The target is the general secretion pathway protein GspF from a Gammaproteobacteria bacterium.

Target sequence: MAIRNRARNEEEFIYLINQALDEIFDLRAAIEYDEEFMDNAAMIVEPLNNGLTRLLNAVKSGEYKIGEGDYIEFLHILKNTDQRAIPFWSVLKLILDTHNKGYQEEE

Starting minibinder: SRRRLLADLEAAQERLRAEFRRSGSLSAESLDDFYDWLEGQFPDVVARHRARFERLRANMRANLGDPQALAIFLGTVAARIRRAYSQ

Every structure and binding outcome here is computed rather than measured.

## Mutant 1: Asp66 and Pro67

The binder receives lysine in place of Asp66, a loop residue salt-bridged to target Arg84, and threonine in place of Pro67, which rests on target Phe37. In this mutant, the binder's predicted hold on the target is far weaker. Thr67 still meets Phe37, but Lys66 puts a positive charge beside Arg84. Repulsion is a likely cause, though the lost proline may also matter. The starting sequence remains the working design.

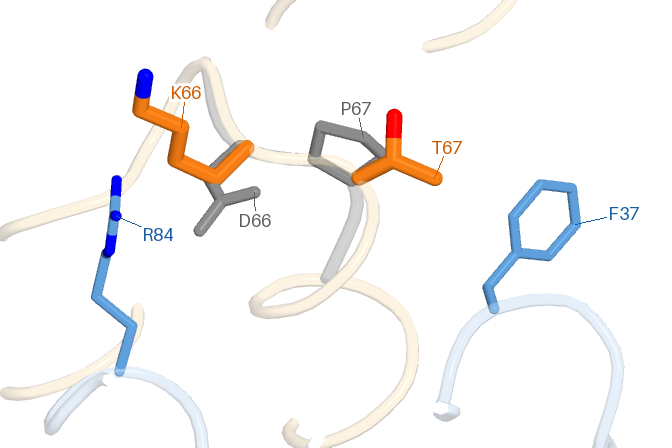
Lysine in place of Asp66 and threonine in place of Pro67, near target Phe37 and Arg84, with old side chains gray, new ones orange and target residues blue. These views use one predicted model apiece and draw its polar contacts as dashes; the discussion ignores those that don't recur across predictions.

## Mutant 2: Arg52 and Arg55

Helix 3 takes lysine in place of both Arg52, which pairs with target Asp22, Glu23 and Asp26, and Arg55, which pairs with Glu23 and touches target Val91. The mutant shows a large loss in computed affinity, and cannot be placed reliably on the target. Since charge is conserved, arginine's reach or forked hydrogen bonding probably matters at one or both sites.

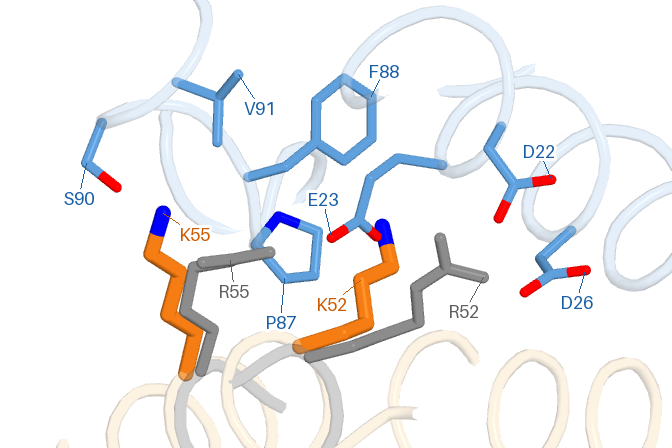
Lysines in place of Arg52 and Arg55, overlaid on the working design's pose near target Asp22, Glu23, Asp26 and Val91.

## Mutant 3: Arg48

Alanine goes in place of Arg48, a helix 3 residue with no lasting target contact. In silico, this should leave affinity about the same. Alanine makes no contact either, so the long side chain seems dispensable, but the working design stays as it is.

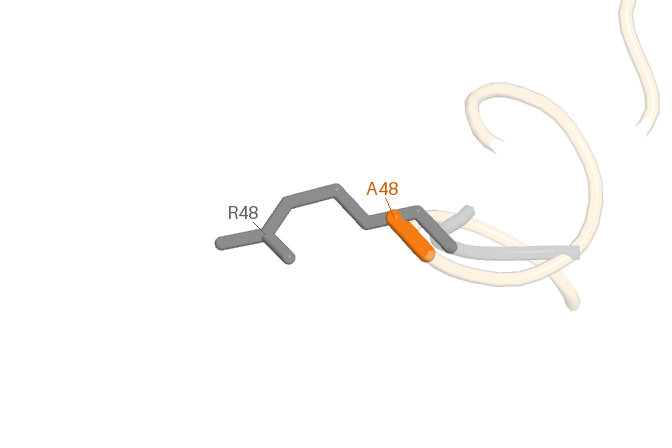
Alanine in place of Arg48, with no target residue close enough to draw.

## Mutant 4: Arg52 and Arg55

Glutamine in place of Arg52 and glutamate in place of Arg55 change both arginines that pair with target Glu23. The predicted outcome for engagement of the target is a large loss, with no well-defined binding mode. Removing positive charges and adding a negative one plausibly suits this acidic surface poorly.

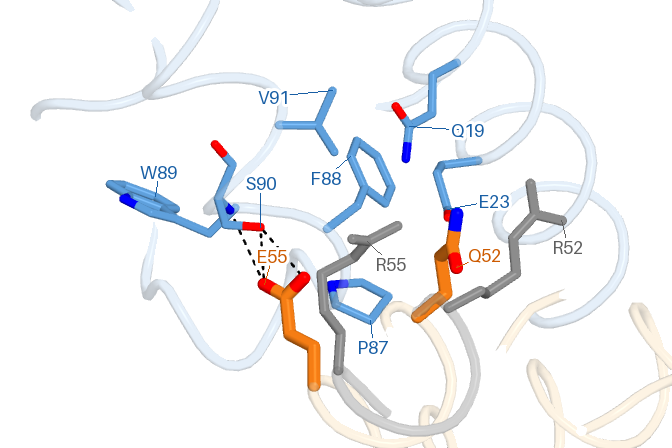
Glutamine in place of Arg52 and glutamate in place of Arg55, near target Gln19, Glu23 and Val91.

## Mutant 5: Thr76

On helix 4, valine goes in place of Thr76, which lies against target Leu27. The modelled interface binds about as well as before. Valine, similar in shape, touches Leu27 and also target Asp26, suggesting that the threonine hydroxyl contributes little. The mutation is not kept.

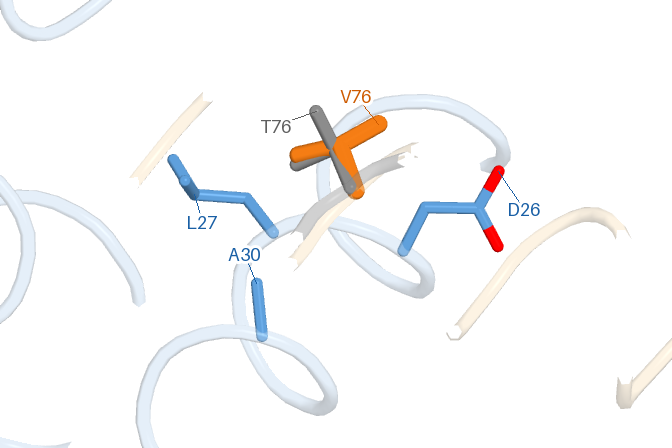
Valine in place of Thr76, near target Asp26, Leu27 and Ala30.

## Mutant 6: Ile72 and Ala79

Leucine goes in place of Ile72, which nestles among target Met38, Ala85 and Pro87, and lysine in place of Ala79, which touches target Asp26. With both in place, the binder is predicted to fall far short of the working design, and finds no dependable pose. Leucine may fit the hydrophobic patch badly, or lysine may be too long for its site despite the nearby acid.

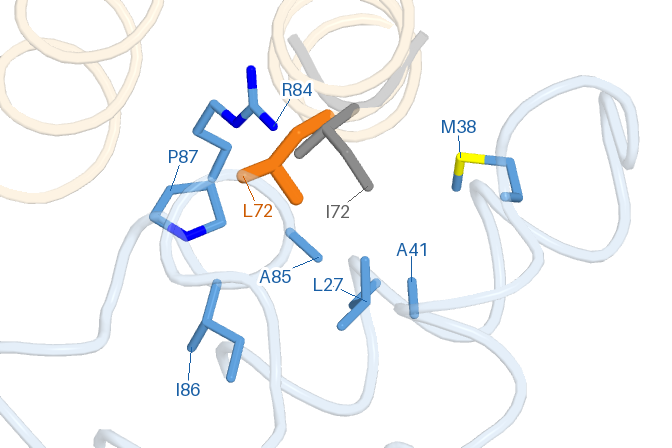
Leucine in place of Ile72, overlaid on the working design's pose near target Met38, Ala85 and Pro87.

## Mutant 7: Gln68

Methionine goes in place of Gln68, which hydrogen-bonds to target Asn40 and Asp82 and touches Ala85 from early in helix 4. The binder's predicted hold is essentially unchanged. Methionine lies against those residues and target Arg84, so packing may compensate for the lost hydrogen bonds. The working design keeps glutamine.

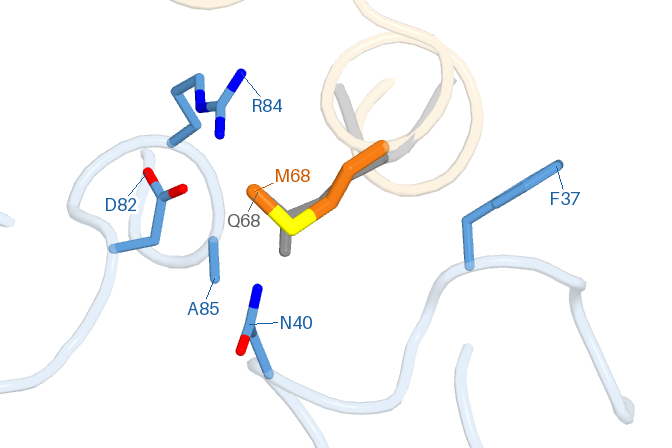
Methionine in place of Gln68, near target Asn40, Asp82, Arg84 and Ala85.

## Mutant 8: Ala79

Proline goes in place of Ala79, where helix 4 meets target Asp26. The mutant shows a large loss in computed affinity, and its position on the target becomes uncertain. Proline lacks the backbone NH that a helix relies on, so it probably distorts this part of the binding face.

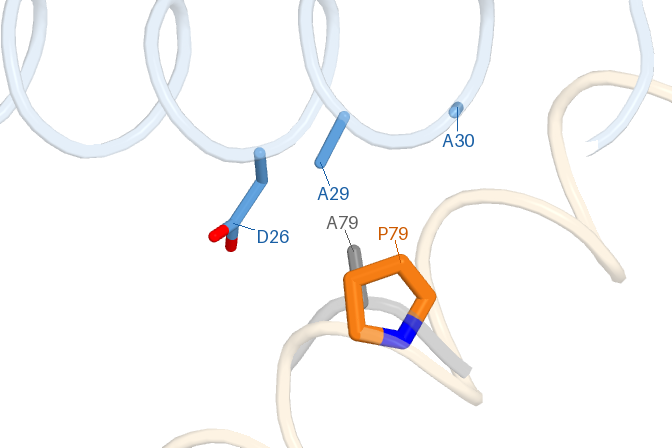
Proline in place of Ala79, near target Asp26, Ala29 and Ala30.

## Mutant 9: Gly75 and Ala79

Helix 4 takes alanine in place of Gly75, which grazes target Ala30, and serine in place of Ala79, beside target Asp26. In silico, the pair should lower affinity sharply. Ala75 presses on Ala30 and Ser79 hydrogen-bonds to Asp26, but binder Gln68 and Thr76 lose contacts. Even this little extra bulk may prop the helix away from the target, although neither mutation can be blamed alone.

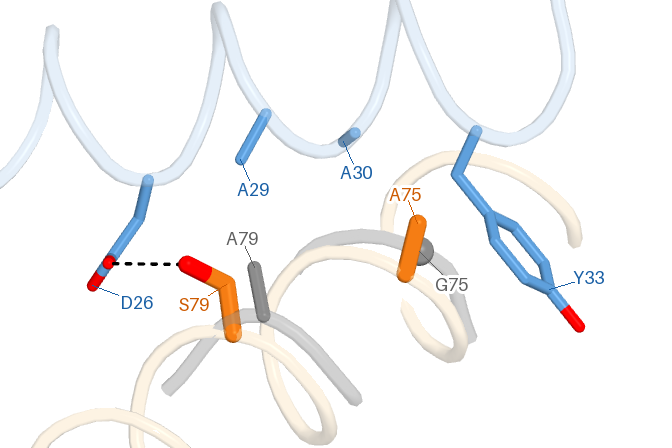
Alanine in place of Gly75 and serine in place of Ala79, near target Asp26, Ala29 and Ala30.

## Mutant 10: Ile72

Phenylalanine goes in place of Ile72, amid target Met38, Ala85 and Pro87. The modelled interface binds far worse. The ring reaches target Leu27 and Ala41 but leaves Met38, and binder Gln68 loses its hydrogen bond to target Asp82. As the leucine mutant also hints, this patch seems to select for shape as well as hydrophobicity.

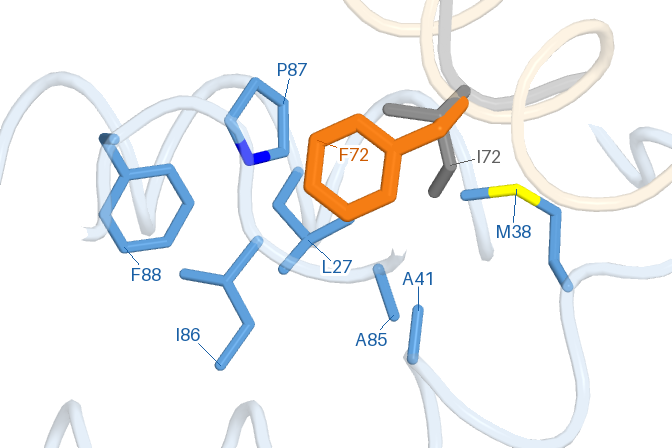
Phenylalanine in place of Ile72, near target Leu27, Met38, Ala41, Ala85 and Pro87.

## Mutant 11: Leu56 and Gln68

Tyrosine goes in place of Leu56, which touches target Pro87 from helix 3, and glutamate in place of Gln68, the partner of target Asn40 and Asp82. With these in place, the binder is predicted to outbind the working design.

Tyr56 keeps the Pro87 contact and adds a hydrogen bond to target Glu23. Glu68 bonds to Asn40 and to the backbone of target Asn40 and Ala41, and backbone NH groups are natural partners for a carboxylate. Either mutation could supply the gain, and both enter the working design.

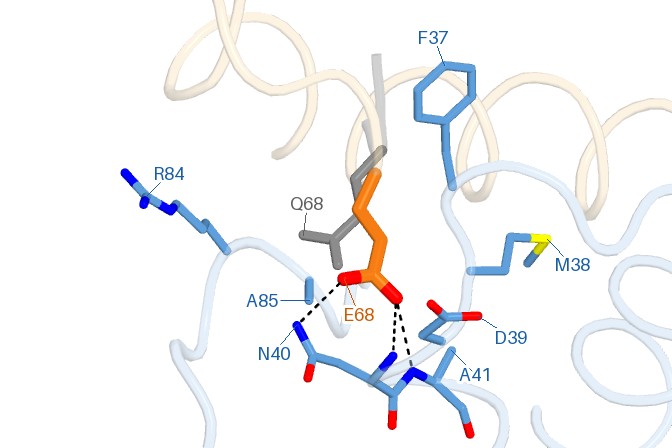
Glutamate in place of Gln68, near target Phe37, Met38, Asn40 and Ala41.

## Mutant 12: Ala47 and Asn59

Helix 3 takes arginine in place of Ala47, which has no stable target contact, and alanine in place of Asn59, which bonds to the backbone of target Arg84 and touches Pro87. The predicted outcome for engagement is little change. Arg47 finds no partner and Ala59 still touches Pro87, so the hydrogen bond looks expendable. Neither mutation is kept.

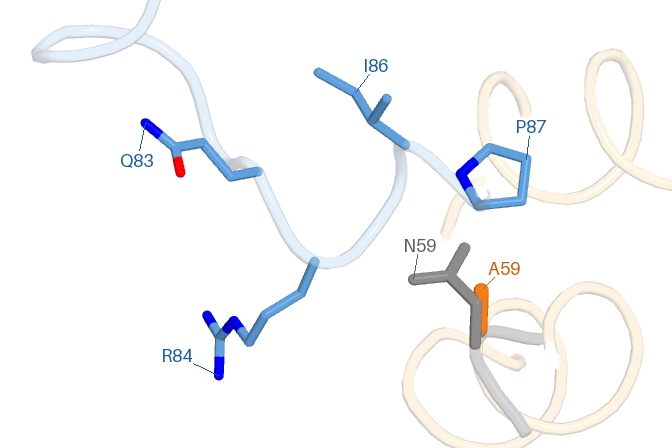
Alanine in place of Asn59, near target Arg84 and Pro87.

## Mutant 13: Arg80

Asparagine goes in place of Arg80 on helix 4, which in the current working design only brushes target Asp22 and Asp26. The binder's predicted hold is about the same. Asn80 hydrogen-bonds to Asp26, perhaps a fair exchange for a loosely engaged arginine. Arg80 stays.

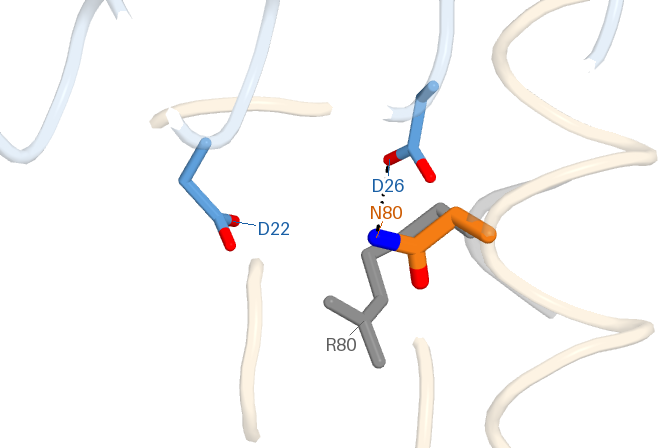
Asparagine in place of Arg80, near target Asp22 and Asp26.

## Mutant 14: Arg52 and Tyr56

Histidine goes in place of Arg52, now salt-bridged to target Asp22 and Asp26, and serine in place of Tyr56, which meets target Glu23 and Pro87. The mutant shows no clear change in computed affinity. Ser56 loses touch with the target, but His52 hydrogen-bonds to Glu23 and binder Arg80 gains a salt bridge there. This rearrangement may offset the losses. The working design is unchanged.

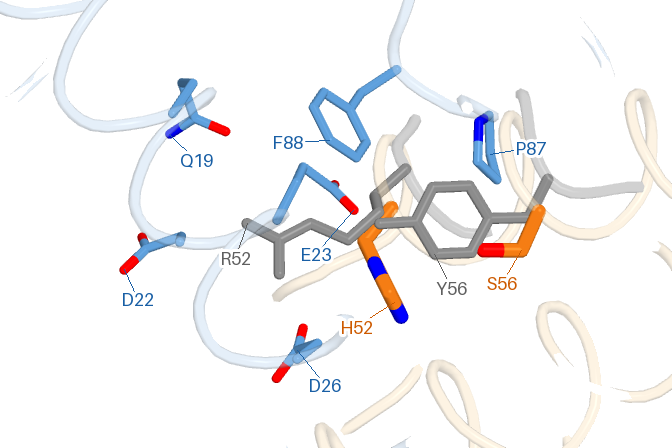
Histidine in place of Arg52 and serine in place of Tyr56, near target Asp22, Glu23, Asp26 and Pro87.

## Mutant 15: Arg52 and Ala69

Tyrosine goes in place of Arg52, the partner of target Asp22 and Asp26, and valine in place of Ala69, a helix 4 residue without a regular contact. In silico, these should lower affinity. Tyr52 hydrogen-bonds to Asp26 and Val69 reaches target Arg84, but binder Tyr56, Asn59 and Arg82 lose packing. Since the histidine mutant tolerates losing Arg52, tyrosine's bulk may matter more than the missing charge, though valine's share is unknown.

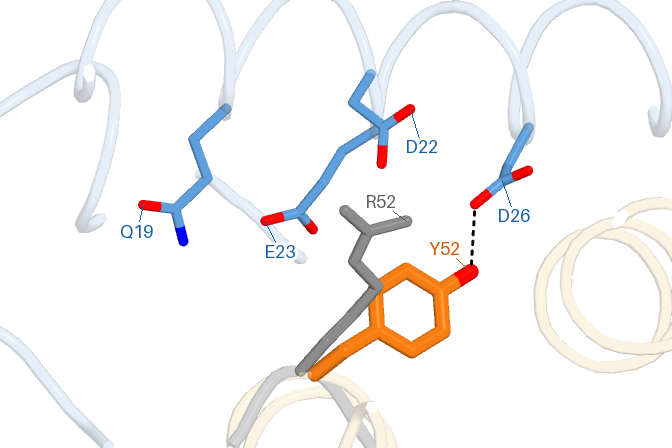
Tyrosine in place of Arg52, near target Asp22, Glu23 and Asp26.

## Mutant 16: Val77

Alanine goes in place of Val77, a helix 4 residue that does not consistently touch the target. The modelled interface binds much as before. Ala77 also stays clear, and contacts gained and lost elsewhere seem to cancel. Valine is retained.

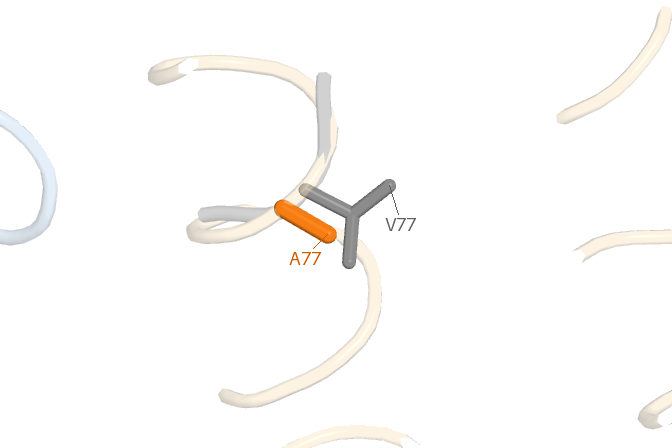
Alanine in place of Val77, with no target residue near enough to show.

## Mutant 17: Ala69

Isoleucine goes in place of Ala69, which has no settled partner on the target. With it in place, the binder is predicted to outbind the working design.

Ile69 lies against target Arg84, whose aliphatic stem plausibly suits a larger hydrophobic neighbour. Helix 1 may contribute too, as binder Arg17 gains a salt bridge to target Asp34 and binder Phe20 meets target Phe37. The mutation joins the working design.

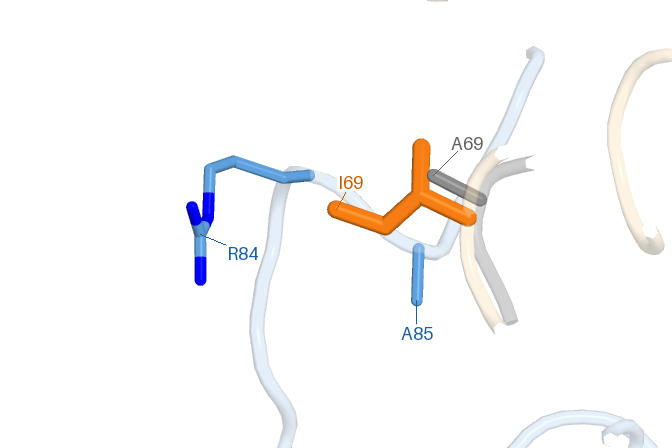
Isoleucine in place of Ala69, near target Arg84 and Ala85.

## Mutant 18: Ala71

Phenylalanine goes in place of Ala71, which touches target Phe37 from helix 4. The binder's predicted hold is roughly unchanged. The ring covers target Glu36 and Phe37, while binder Arg17, Phe20 and Arg21 lose packing in that region, so it seems only to trade contacts with helix 1. Alanine stays.

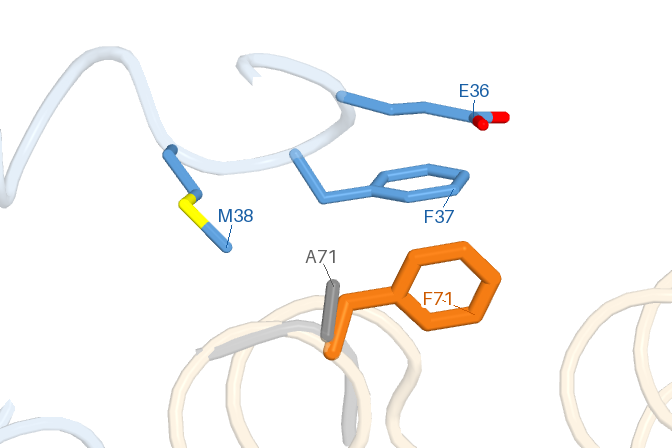
Phenylalanine in place of Ala71, near target Glu36, Phe37 and Met38.

## Mutant 19: Arg80

Glutamine goes in place of Arg80, which now forms a salt bridge with target Asp22 and leans on Asp26. The mutant shows a loss in computed affinity. Gln80 still touches Asp26, but the bridge is gone and helix 1 loses packing. The earlier tolerance of asparagine may reflect how little Arg80 was engaged in that background.

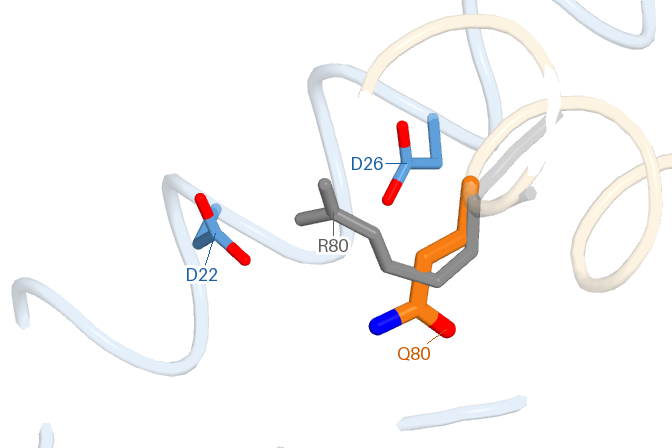
Glutamine in place of Arg80, near target Asp22 and Asp26.

## What the predictions favor

The best design has tyrosine in place of Leu56, glutamate in place of Gln68 and isoleucine in place of Ala69, and is predicted to bind better than the start.

Final sequence: SRRRLLADLEAAQERLRAEFRRSGSLSAESLDDFYDWLEGQFPDVVARHRARFERYRANMRANLGDPEILAIFLGTVAARIRRAYSQ

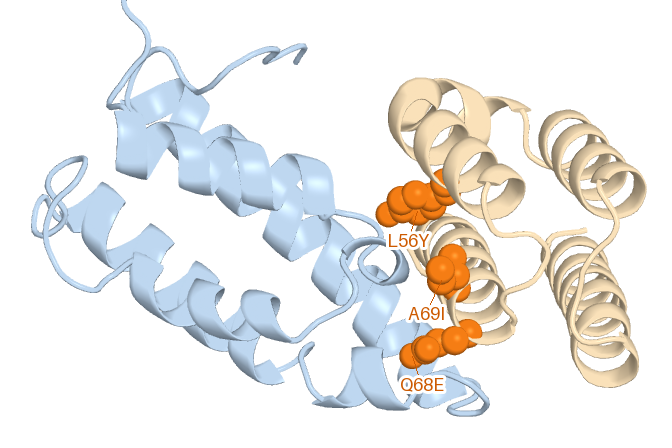
The final complex, with the target pale blue, the binder pale orange and side chains that differ from the start as orange spheres.

The predictions favor a binder that lays helix 4 closely against the target. That means isoleucine at 72 for the hydrophobic patch around target Ala41, Ala85 and Pro87, and very small residues at 75 and 79. Early in the helix, they favor isoleucine at 69 against target Arg84. Glutamate at 68, bonding to target Asn40, is favored together with tyrosine at 56, though their shares are unresolved.

The target's acidic Asp22, Glu23 and Asp26 are met by binder Arg52, Arg55, Arg80 and Arg83, a network that tolerates some rearrangement. Binder helix 1 and Arg82 extend the interface over target Tyr33 to Phe37.

The models argue against phenylalanine at 72, proline at 79 and glutamine in place of an engaged Arg80. Less directly, because the evidence comes from paired mutations, they also discourage extra bulk at 75 and 79, tyrosine at 52, replacing Arg52 and Arg55 together, and a positive charge beside target Arg84.